# Fitting a helical minibinder to a loop-rich site

A site built mostly from loops poses a mixed chemical problem. Exposed backbone groups and charged side chains lie beside hydrophobic patches, and a binder must cover the patches while compensating polar groups for the water it displaces. The target here is a TNase-like domain-containing protein from Tetrabaena socialis, and the binder has 83 residues.

Target sequence: MDPSAWTAWTTSTTPHFSVADLRCWARLLDVHDGDTIAVAAEVLPGHTYQLRIRLAGIDAPEMSRVNVSAEDARRRLVGLLAPTVQVNTTAHMTRGEMQRALQADVNLVFIKCMQMDKYGRVLAHVARGPDEEHVQDILLREGHARAYDGGTRIS

Starting binder: SDMNLTQIPALARQARKALASGRLERLGGVEANVQPYVDSFRKEYPDQSEVSEETRERFAELEGLLPQLKAAHQAQAEAERAQ

Predicted starting complex, target first:
């Protein structure tokens, strides 16, 4: 190891951590709403991290105590990504209840990571496998989400 | 590689648990979980020369459980429709 090799790394020359272009199977850990999930993914060989995933290209209704459309979108996303979980069609699942349900069985998803957003979420395409339809396209087709590109109008 | 091979034993345990329970929703959900993973493994490692002997053995166990899941799922679905 050459100690002088470290002198080249400055705040301007050292890139921020990024998972862009990562493509892998991951374990579903949480479904927060219709467009945000958490997964366990092996980002580096032998090292698994929790990633907060934002479904790229769509915007689901915001969760609220009175937003039935947001609950429907979240439940549909669980149904698409976690076939071992029975979702109640009328009752809200708390975050703890959702996490416990997803911890009871391994549900695997396939992620294709893009850049991280300013909130530390990884923008990604998510599917049931590398050749399977992206859940974003399913949610759009079923009316659970609308097209969105992170602040630029998609027409 | 795109595959996380450490999950094979967990999927196998999940499949065996579903078979032991015989519950329809468990059998169906686990089959839906396992099928895409097995298909992906076959596509990524068609001759399996690129994976360890241990991984090949663990995958063979999981792969062998998939037809059992399908048969049990179908049989249970037929039984519950008859009720």
């Amino acid at each position: 190891m050459d100690p002088s090799a470290w002198t080249a790394w400055t705040t301007s020359t050292t890139p921020h951590f990024s998972v862009a272009d990562l493509r892998c199977w991951a374990r579903l850990l949480d479904v927060h709403d219709g467009d945000t999930i958490a997964v366990a993914a092996e980002v580096l060989p032998g090292h698994t991290y929790q990633l907060r995933i934002r479904l790229a290209g769509i915007d689901a209704p915001e969760m609220s105590r009175v937003n039935v459309s947001a609950e429907d979108a979240r439940r549909r996303l669980v149904g698409l990504l976690a076939p071992t979980v029975q979702v109640n069609t009328t009752a809200h699942m708390t975050r703890g209840e959702m996490q416990r349900a997803l911890q009871a069985d391994v549900n695997l998803v396939f992620i294709k990571c893009m850049q991280m957003d300013k909130y530390g979420r990884v923008l990604a395409h998510v599917a049931r496998g590398p050749d399977e339809e992206h859940v974003q396209d399913i949610l759009l087709r079923e009316g659970h989400a609308r097209a969105y590109d992170g602040g630029t109008r998609i027409s | 590689s795109d595959m996380n091979l450490t999950q094979i034993p967990a999927l196998a345990r999940q499949a065996r648990k579903a078979l032991a329970s015989g519950r329809l929703e468990r059998l169906g959900g686990v089959e839906a979980n396992v099928q895409p993973y097995v298909d992906s493994f076959r596509k990524e490692y068609p001759d399996q020369s690129e994976v360890s002997e241990e991984t090949r053995e663990r995958f063979a166990e999981l792969e062998g459980l998939l037809p059992q899941l399908k048969a049990a799922h179908q049989a249970q679905a037929e039984a519950e429709r008859a009720q």

All structures and binding outcomes here are computed predictions, with no affinity measurements behind them. Each mutant is made from and compared with the baseline, the best design up to that point. Changes always refer to binder residues.

## The surface around target V106 and L108

What happens with L11->N/E25->K? The modelled interface deteriorates sharply, and the binder can no longer be placed reliably. In the baseline, L11 on helix 1 rests against target L108, while E25 on helix 2 touches target Q86. Asparagine puts a polar amide at a hydrophobic contact and lysine reverses a charge; either could be responsible.

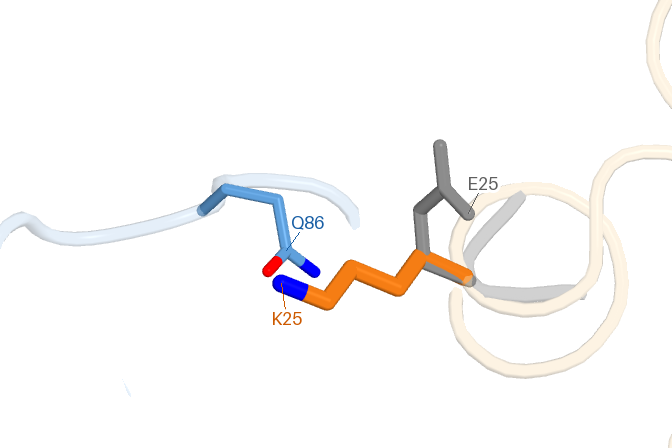
E25->K beside target Q86, with the old side chain gray, the new one orange and target residues blue, as in all the close-ups. These views use one predicted model apiece and draw its polar contacts as dashes; the discussion ignores those that don't recur across predictions.

How does Q14->D/S40->I fare? It is predicted to be severely damaging. Binder Q14 normally hydrogen-bonds to the backbone of target V106, and S40 sits against target W25 and P130. Aspartate is shorter and lacks the amide donor, while isoleucine may crowd serine's space. With no dependable model of the complex, both explanations remain guesses.

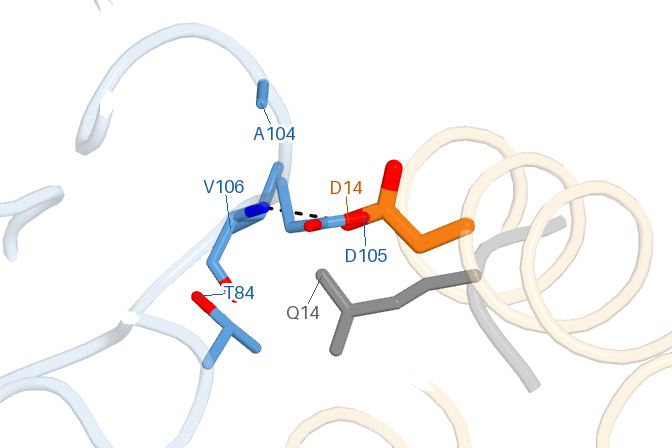
Q14->D near target T84, A104, D105 and V106.

What about N33->T/K43->E on helix 2? The interface deteriorates greatly, leaving the binder's position uncertain. Its N33 had also hydrogen-bonded to the target's V106 backbone, and K43 had formed a salt bridge with target D131. Threonine may not reach the backbone, and glutamate would face a like charge.

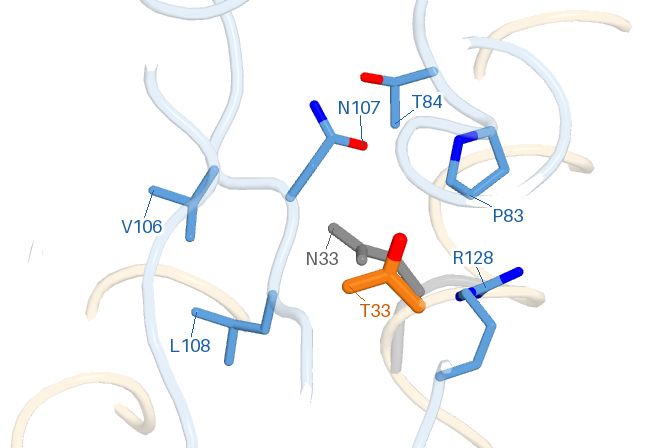
N33->T among target P83, V106, N107 and R128.

What follows from Q14->I/G29->K? The prediction is heavy damage, with no settled binding arrangement. Isoleucine cannot make the side-chain hydrogen bond from binder Q14 to target V106. G29 on helix 2 only grazes target P83 and T84, but having no side chain may be what lets the helix approach them.

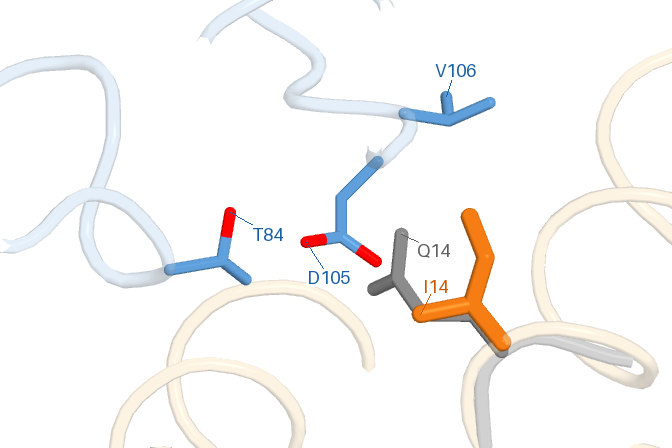
Q14->I near target T84, D105 and V106.

What does Y37->A do alone? This single change is predicted to be highly damaging and leaves no trustworthy complex. Binder Y37, on helix 2, lies against target W25 and L108. A methyl group cannot cover the same surface, so the loss probably reflects the missing ring.

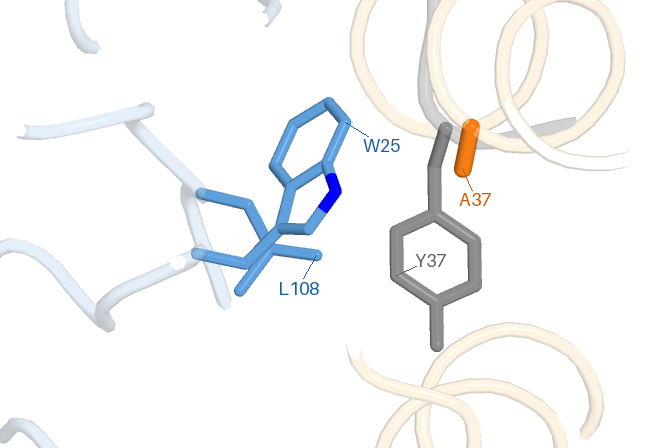
Y37->A beside target W25 and L108.

## The T84 to Q86 loop and nearby D105

What comes of A12->S/E25->L? The modelled interface improves, and this mutant becomes the baseline. Binder L25 keeps glutamate's contact with target Q86 and adds T84, whose methyl group could suit a nonpolar partner. Binder Q14 gains contact with target D105, while Q7 leaves target L108. Position 12 on helix 1 has no persistent target contact in either form, and the pairing leaves the credit unassigned.

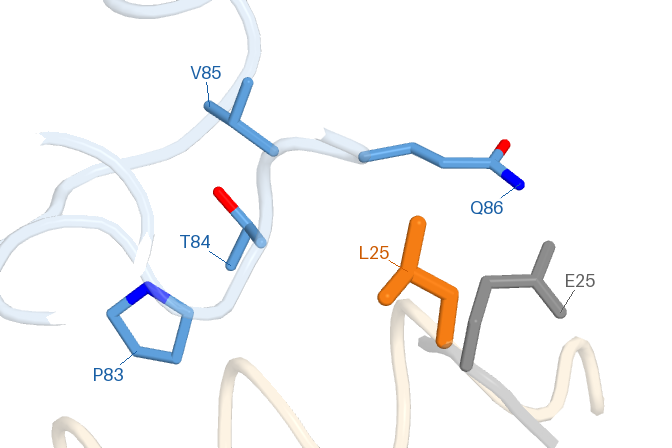
E25->L along target P83, T84, V85 and Q86.

How does the new baseline take L11->V/G29->I? Its interface deteriorates drastically, and no clear placement emerges. Valine shortens the binder's reach toward target L108, while isoleucine adds bulk beside target P83 and T84. As with lysine at 29, crowding is plausible but cannot be separated from the accompanying change.

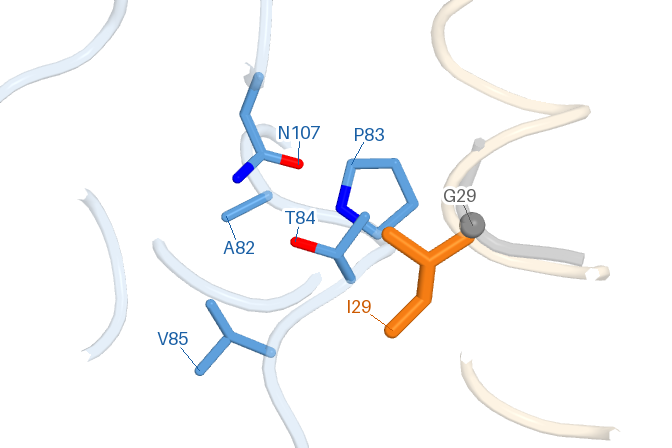
G29->I near target P83, T84, V85 and N107.

What if L25->E restores the original glutamate? This is predicted to be tolerated, with about the same result, and the baseline keeps L25. Binder E25 touches only target Q86. The binder's Q7 returns to target L108, but Q14 loses its close fit against target D105 and V106, and N33 its hydrogen bond to target N107. Leucine alone therefore does not clearly explain the earlier gain.

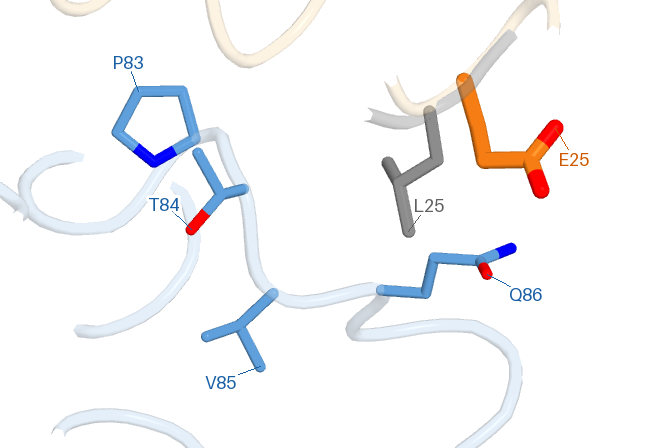
L25->E along target P83, T84, V85 and Q86.

Where does K17->E/R26->Q lead? It leads to a much poorer modelled interface, too uncertain to read contacts from. Binder K17 on helix 1 had only skimmed target A104, whereas R26 on helix 2 had a salt bridge with target D105. Both changes remove positive charge near that aspartate, which probably makes the approach less favorable.

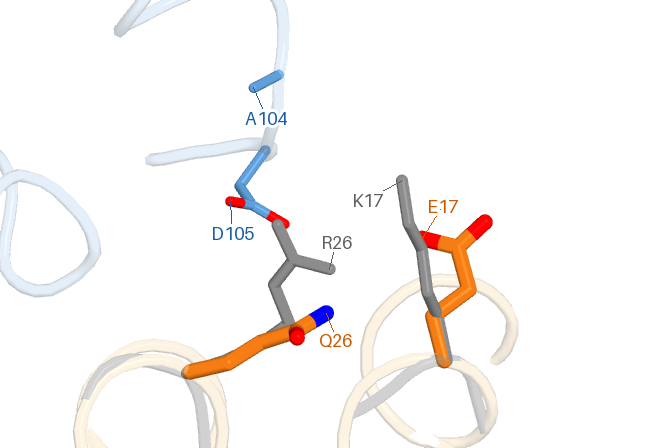
R26->Q and K17->E near target A104 and D105.

And Q14->R/L25->V? Severe damage is predicted, with the binding position unresolved. Binder Q14 had fitted against target D105 and V106, and L25 against T84 and Q86. Arginine offers an attractive charge for D105 but may be too long for the space. Valine is shorter than leucine and less comfortable in a helix.

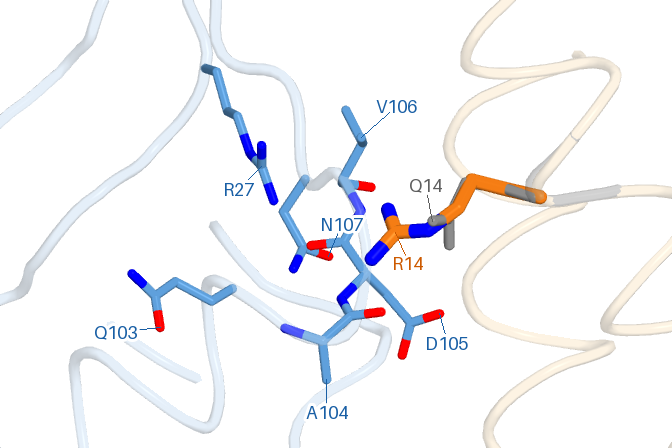
Q14->R among target R27, Q103, D105 and V106.

## Helix 3 and the target's R128 region

What is the effect of T55->V on helix 3? It is predicted to be advantageous and joins the baseline. Neither side chain makes lasting contact with the target. At the binder's N-terminus, M3 trades target W25 for E42, and D2 loses its salt bridge to target R23 and its contact with F110. These shifts do not explain the gain, though swapping a hydroxyl for a methyl might steady the binder's own fold.

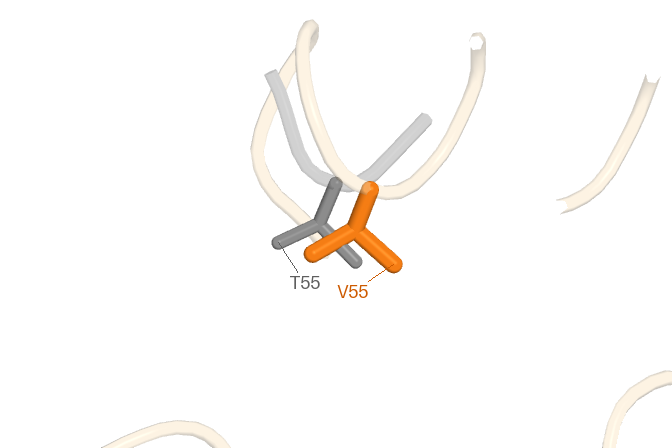
T55->V, with no target residue close enough to be drawn.

How about A32->K on helix 2? The modelled interface deteriorates, so alanine stays. Both residues touch target P83 and hydrogen-bond through their backbone to target R128; elsewhere, binder M3 loses target E42. The local contacts offer no explanation, but a positive charge beside R128 could be unfavorable.

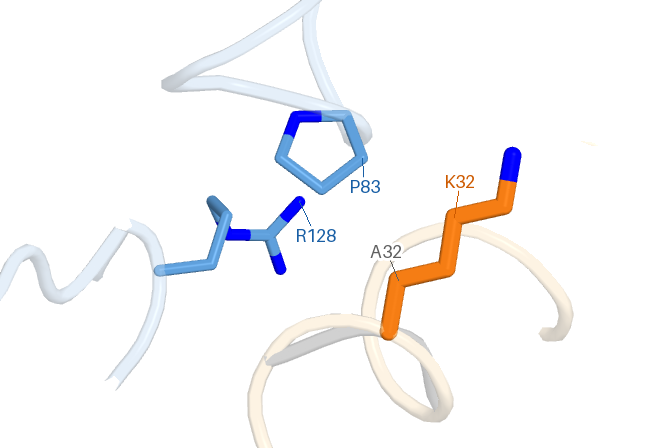
A32->K beside target P83 and R128.

What results from L11->Y/P36->L? The interface improves greatly in the model, and both changes are carried forward. Binder Y11 keeps the contact with target L108, extends to V106 and hydrogen-bonds to the L108 backbone. Where P36 only brushed target W25 and R128, L36 lies against R128 and E132. Leucine can nestle along their carbon stems, and removing proline may regularize helix 2.

Elsewhere, binder Q7 regains target L108 and R26 settles against target D105. Binder A32 loses its hydrogen bond to target R128, and Y37 its contact with target L108.

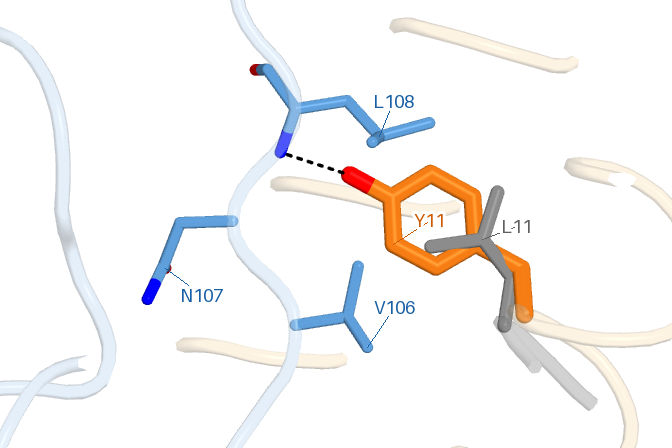
L11->Y beside target V106, N107 and L108.

What does Y11->L/L36->I make of those positions? The pair is predicted to be tolerated, roughly matching the baseline, which stays as it is. Binder L11 touches only target L108, without the hydrogen bond, and I36 keeps target R128 but not E132. Binder Y37 recovers target L108, and S1 hydrogen-bonds to target E42. Tyrosine at 11 thus seems dispensable, hinting that replacing proline mattered more, although no mutant isolates that change.

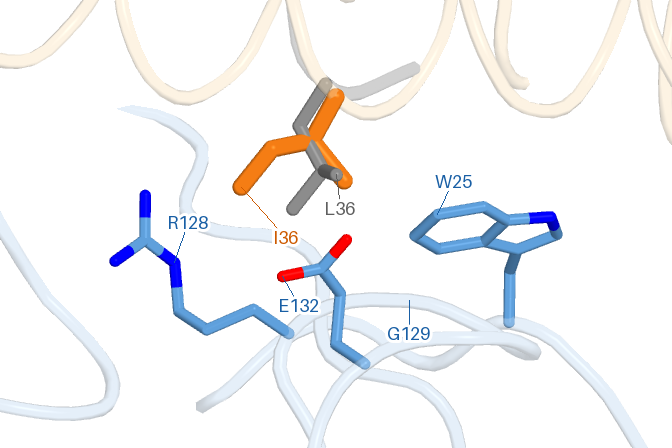
L36->I near target W25, R128, G129 and E132.

## Helix 2 along the charged rim

What happens under R26->Q/K43->L? The modelled interface deteriorates steeply and loses any well-defined arrangement. Binder R26 and K43 had been salt-bridged to target D105 and D131, respectively. Glutamine and leucine are both neutral, so lost charge pairing is the likely cause, with each change's share unknown.

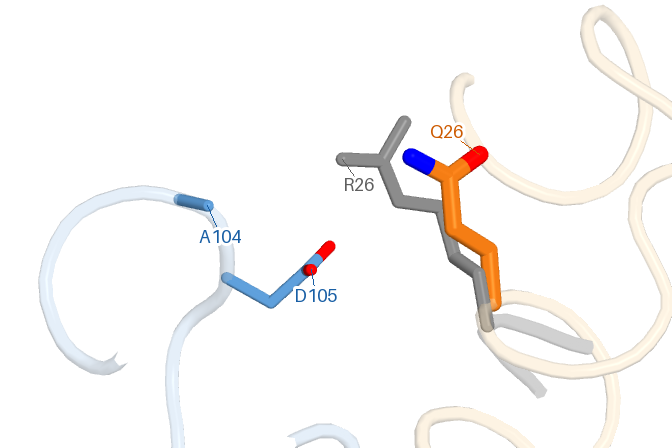
R26->Q near target A104 and D105.

How do the neighboring changes L25->I/R26->I turn out? They are predicted to be very damaging, and the binder finds no reliable position. Its L25 had stretched along target T84, V85 and Q86, with R26 paired to target D105. Isoleucine cannot replace that salt bridge, and adjacent side chains branching close to the backbone may strain the helix.

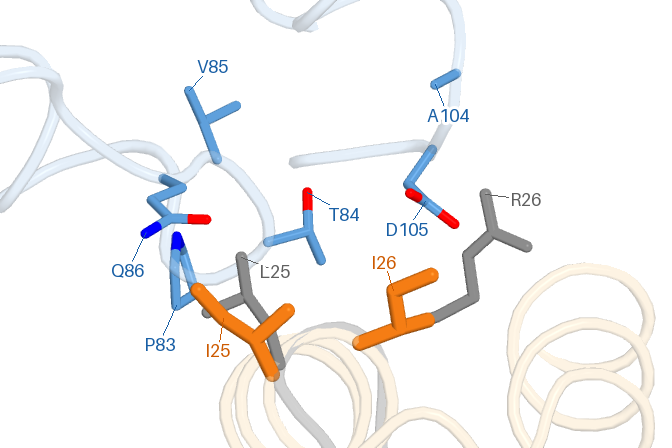
L25->I and R26->I near target T84, V85, Q86 and D105.

What of L25->I/V30->P? A large deterioration follows, with no credible model of the complex. Binder V30 had only marginal contact with target T84 and D105, but proline lacks the backbone NH that a helix needs and could distort helix 2. Isoleucine at 25 may also fit the target's T84 to Q86 loop less well than leucine.

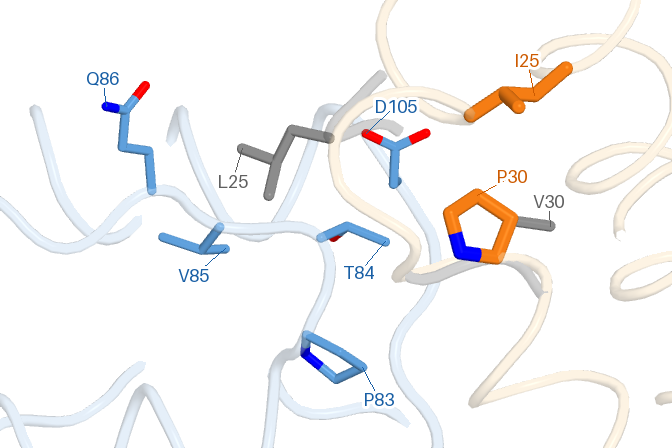
L25->I and V30->P near target P83, T84, Q86 and D105.

What does Q7->M/L36->H bring? The predicted damage is large, and the binder's placement becomes doubtful. Its Q7 on helix 1 had touched target L108, and L36 target R128 and E132. Methionine looks compatible with L108, so the polar, rigid histidine is a reasonable suspect, though the two changes are not tested separately.

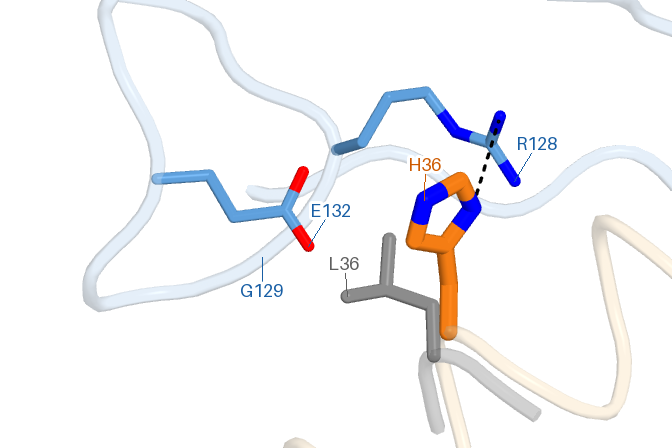
L36->H near target R128, G129 and E132.

## The whole interface

The best design is the baseline reached with L11->Y/P36->L. It carries L11->Y/A12->S/E25->L/P36->L/T55->V relative to the start, and its confidently modelled interface is predicted to be far better.

Final binder: SDMNLTQIPAYSRQARKALASGRLLRLGGVEANVQLYVDSFRKEYPDQSEVSEEVRERFAELEGLLPQLKAAHQAQAEAERAQ

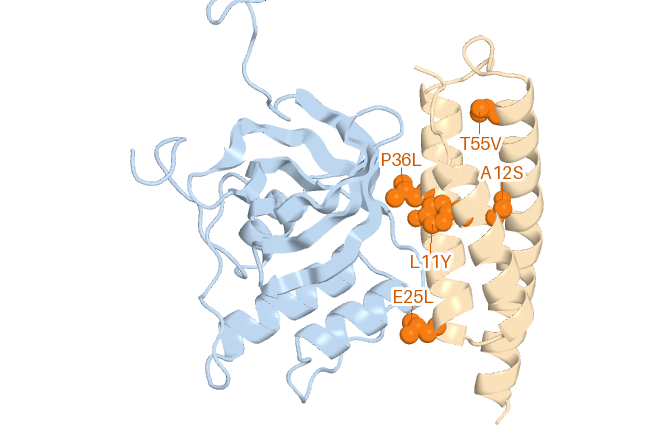
The final complex, with the target pale blue, the binder pale orange and side chains that differ from the start as orange spheres.

The predictions favor a binder that covers the target's W25, V106 and L108 while satisfying the polar groups around them. The clearest single requirement is a large side chain at binder position 37, where tyrosine meets target W25. Tyrosine or leucine suits position 11, and leucine or isoleucine at 36 sits well against target R128. Position 25 accepts leucine or glutamate, and valine is favored over threonine at 55, away from the interface.

The other preferences rest mainly on paired changes and are less certain. They favor the amides Q14 and N33 facing the target's V106 backbone, positive R26 and K43 opposite target D105 and D131, and small residues at 29 and 40. They argue against lysine at 32, proline within the binding stretch of helix 2, and trading the binder's salt bridges for neutral or acidic side chains.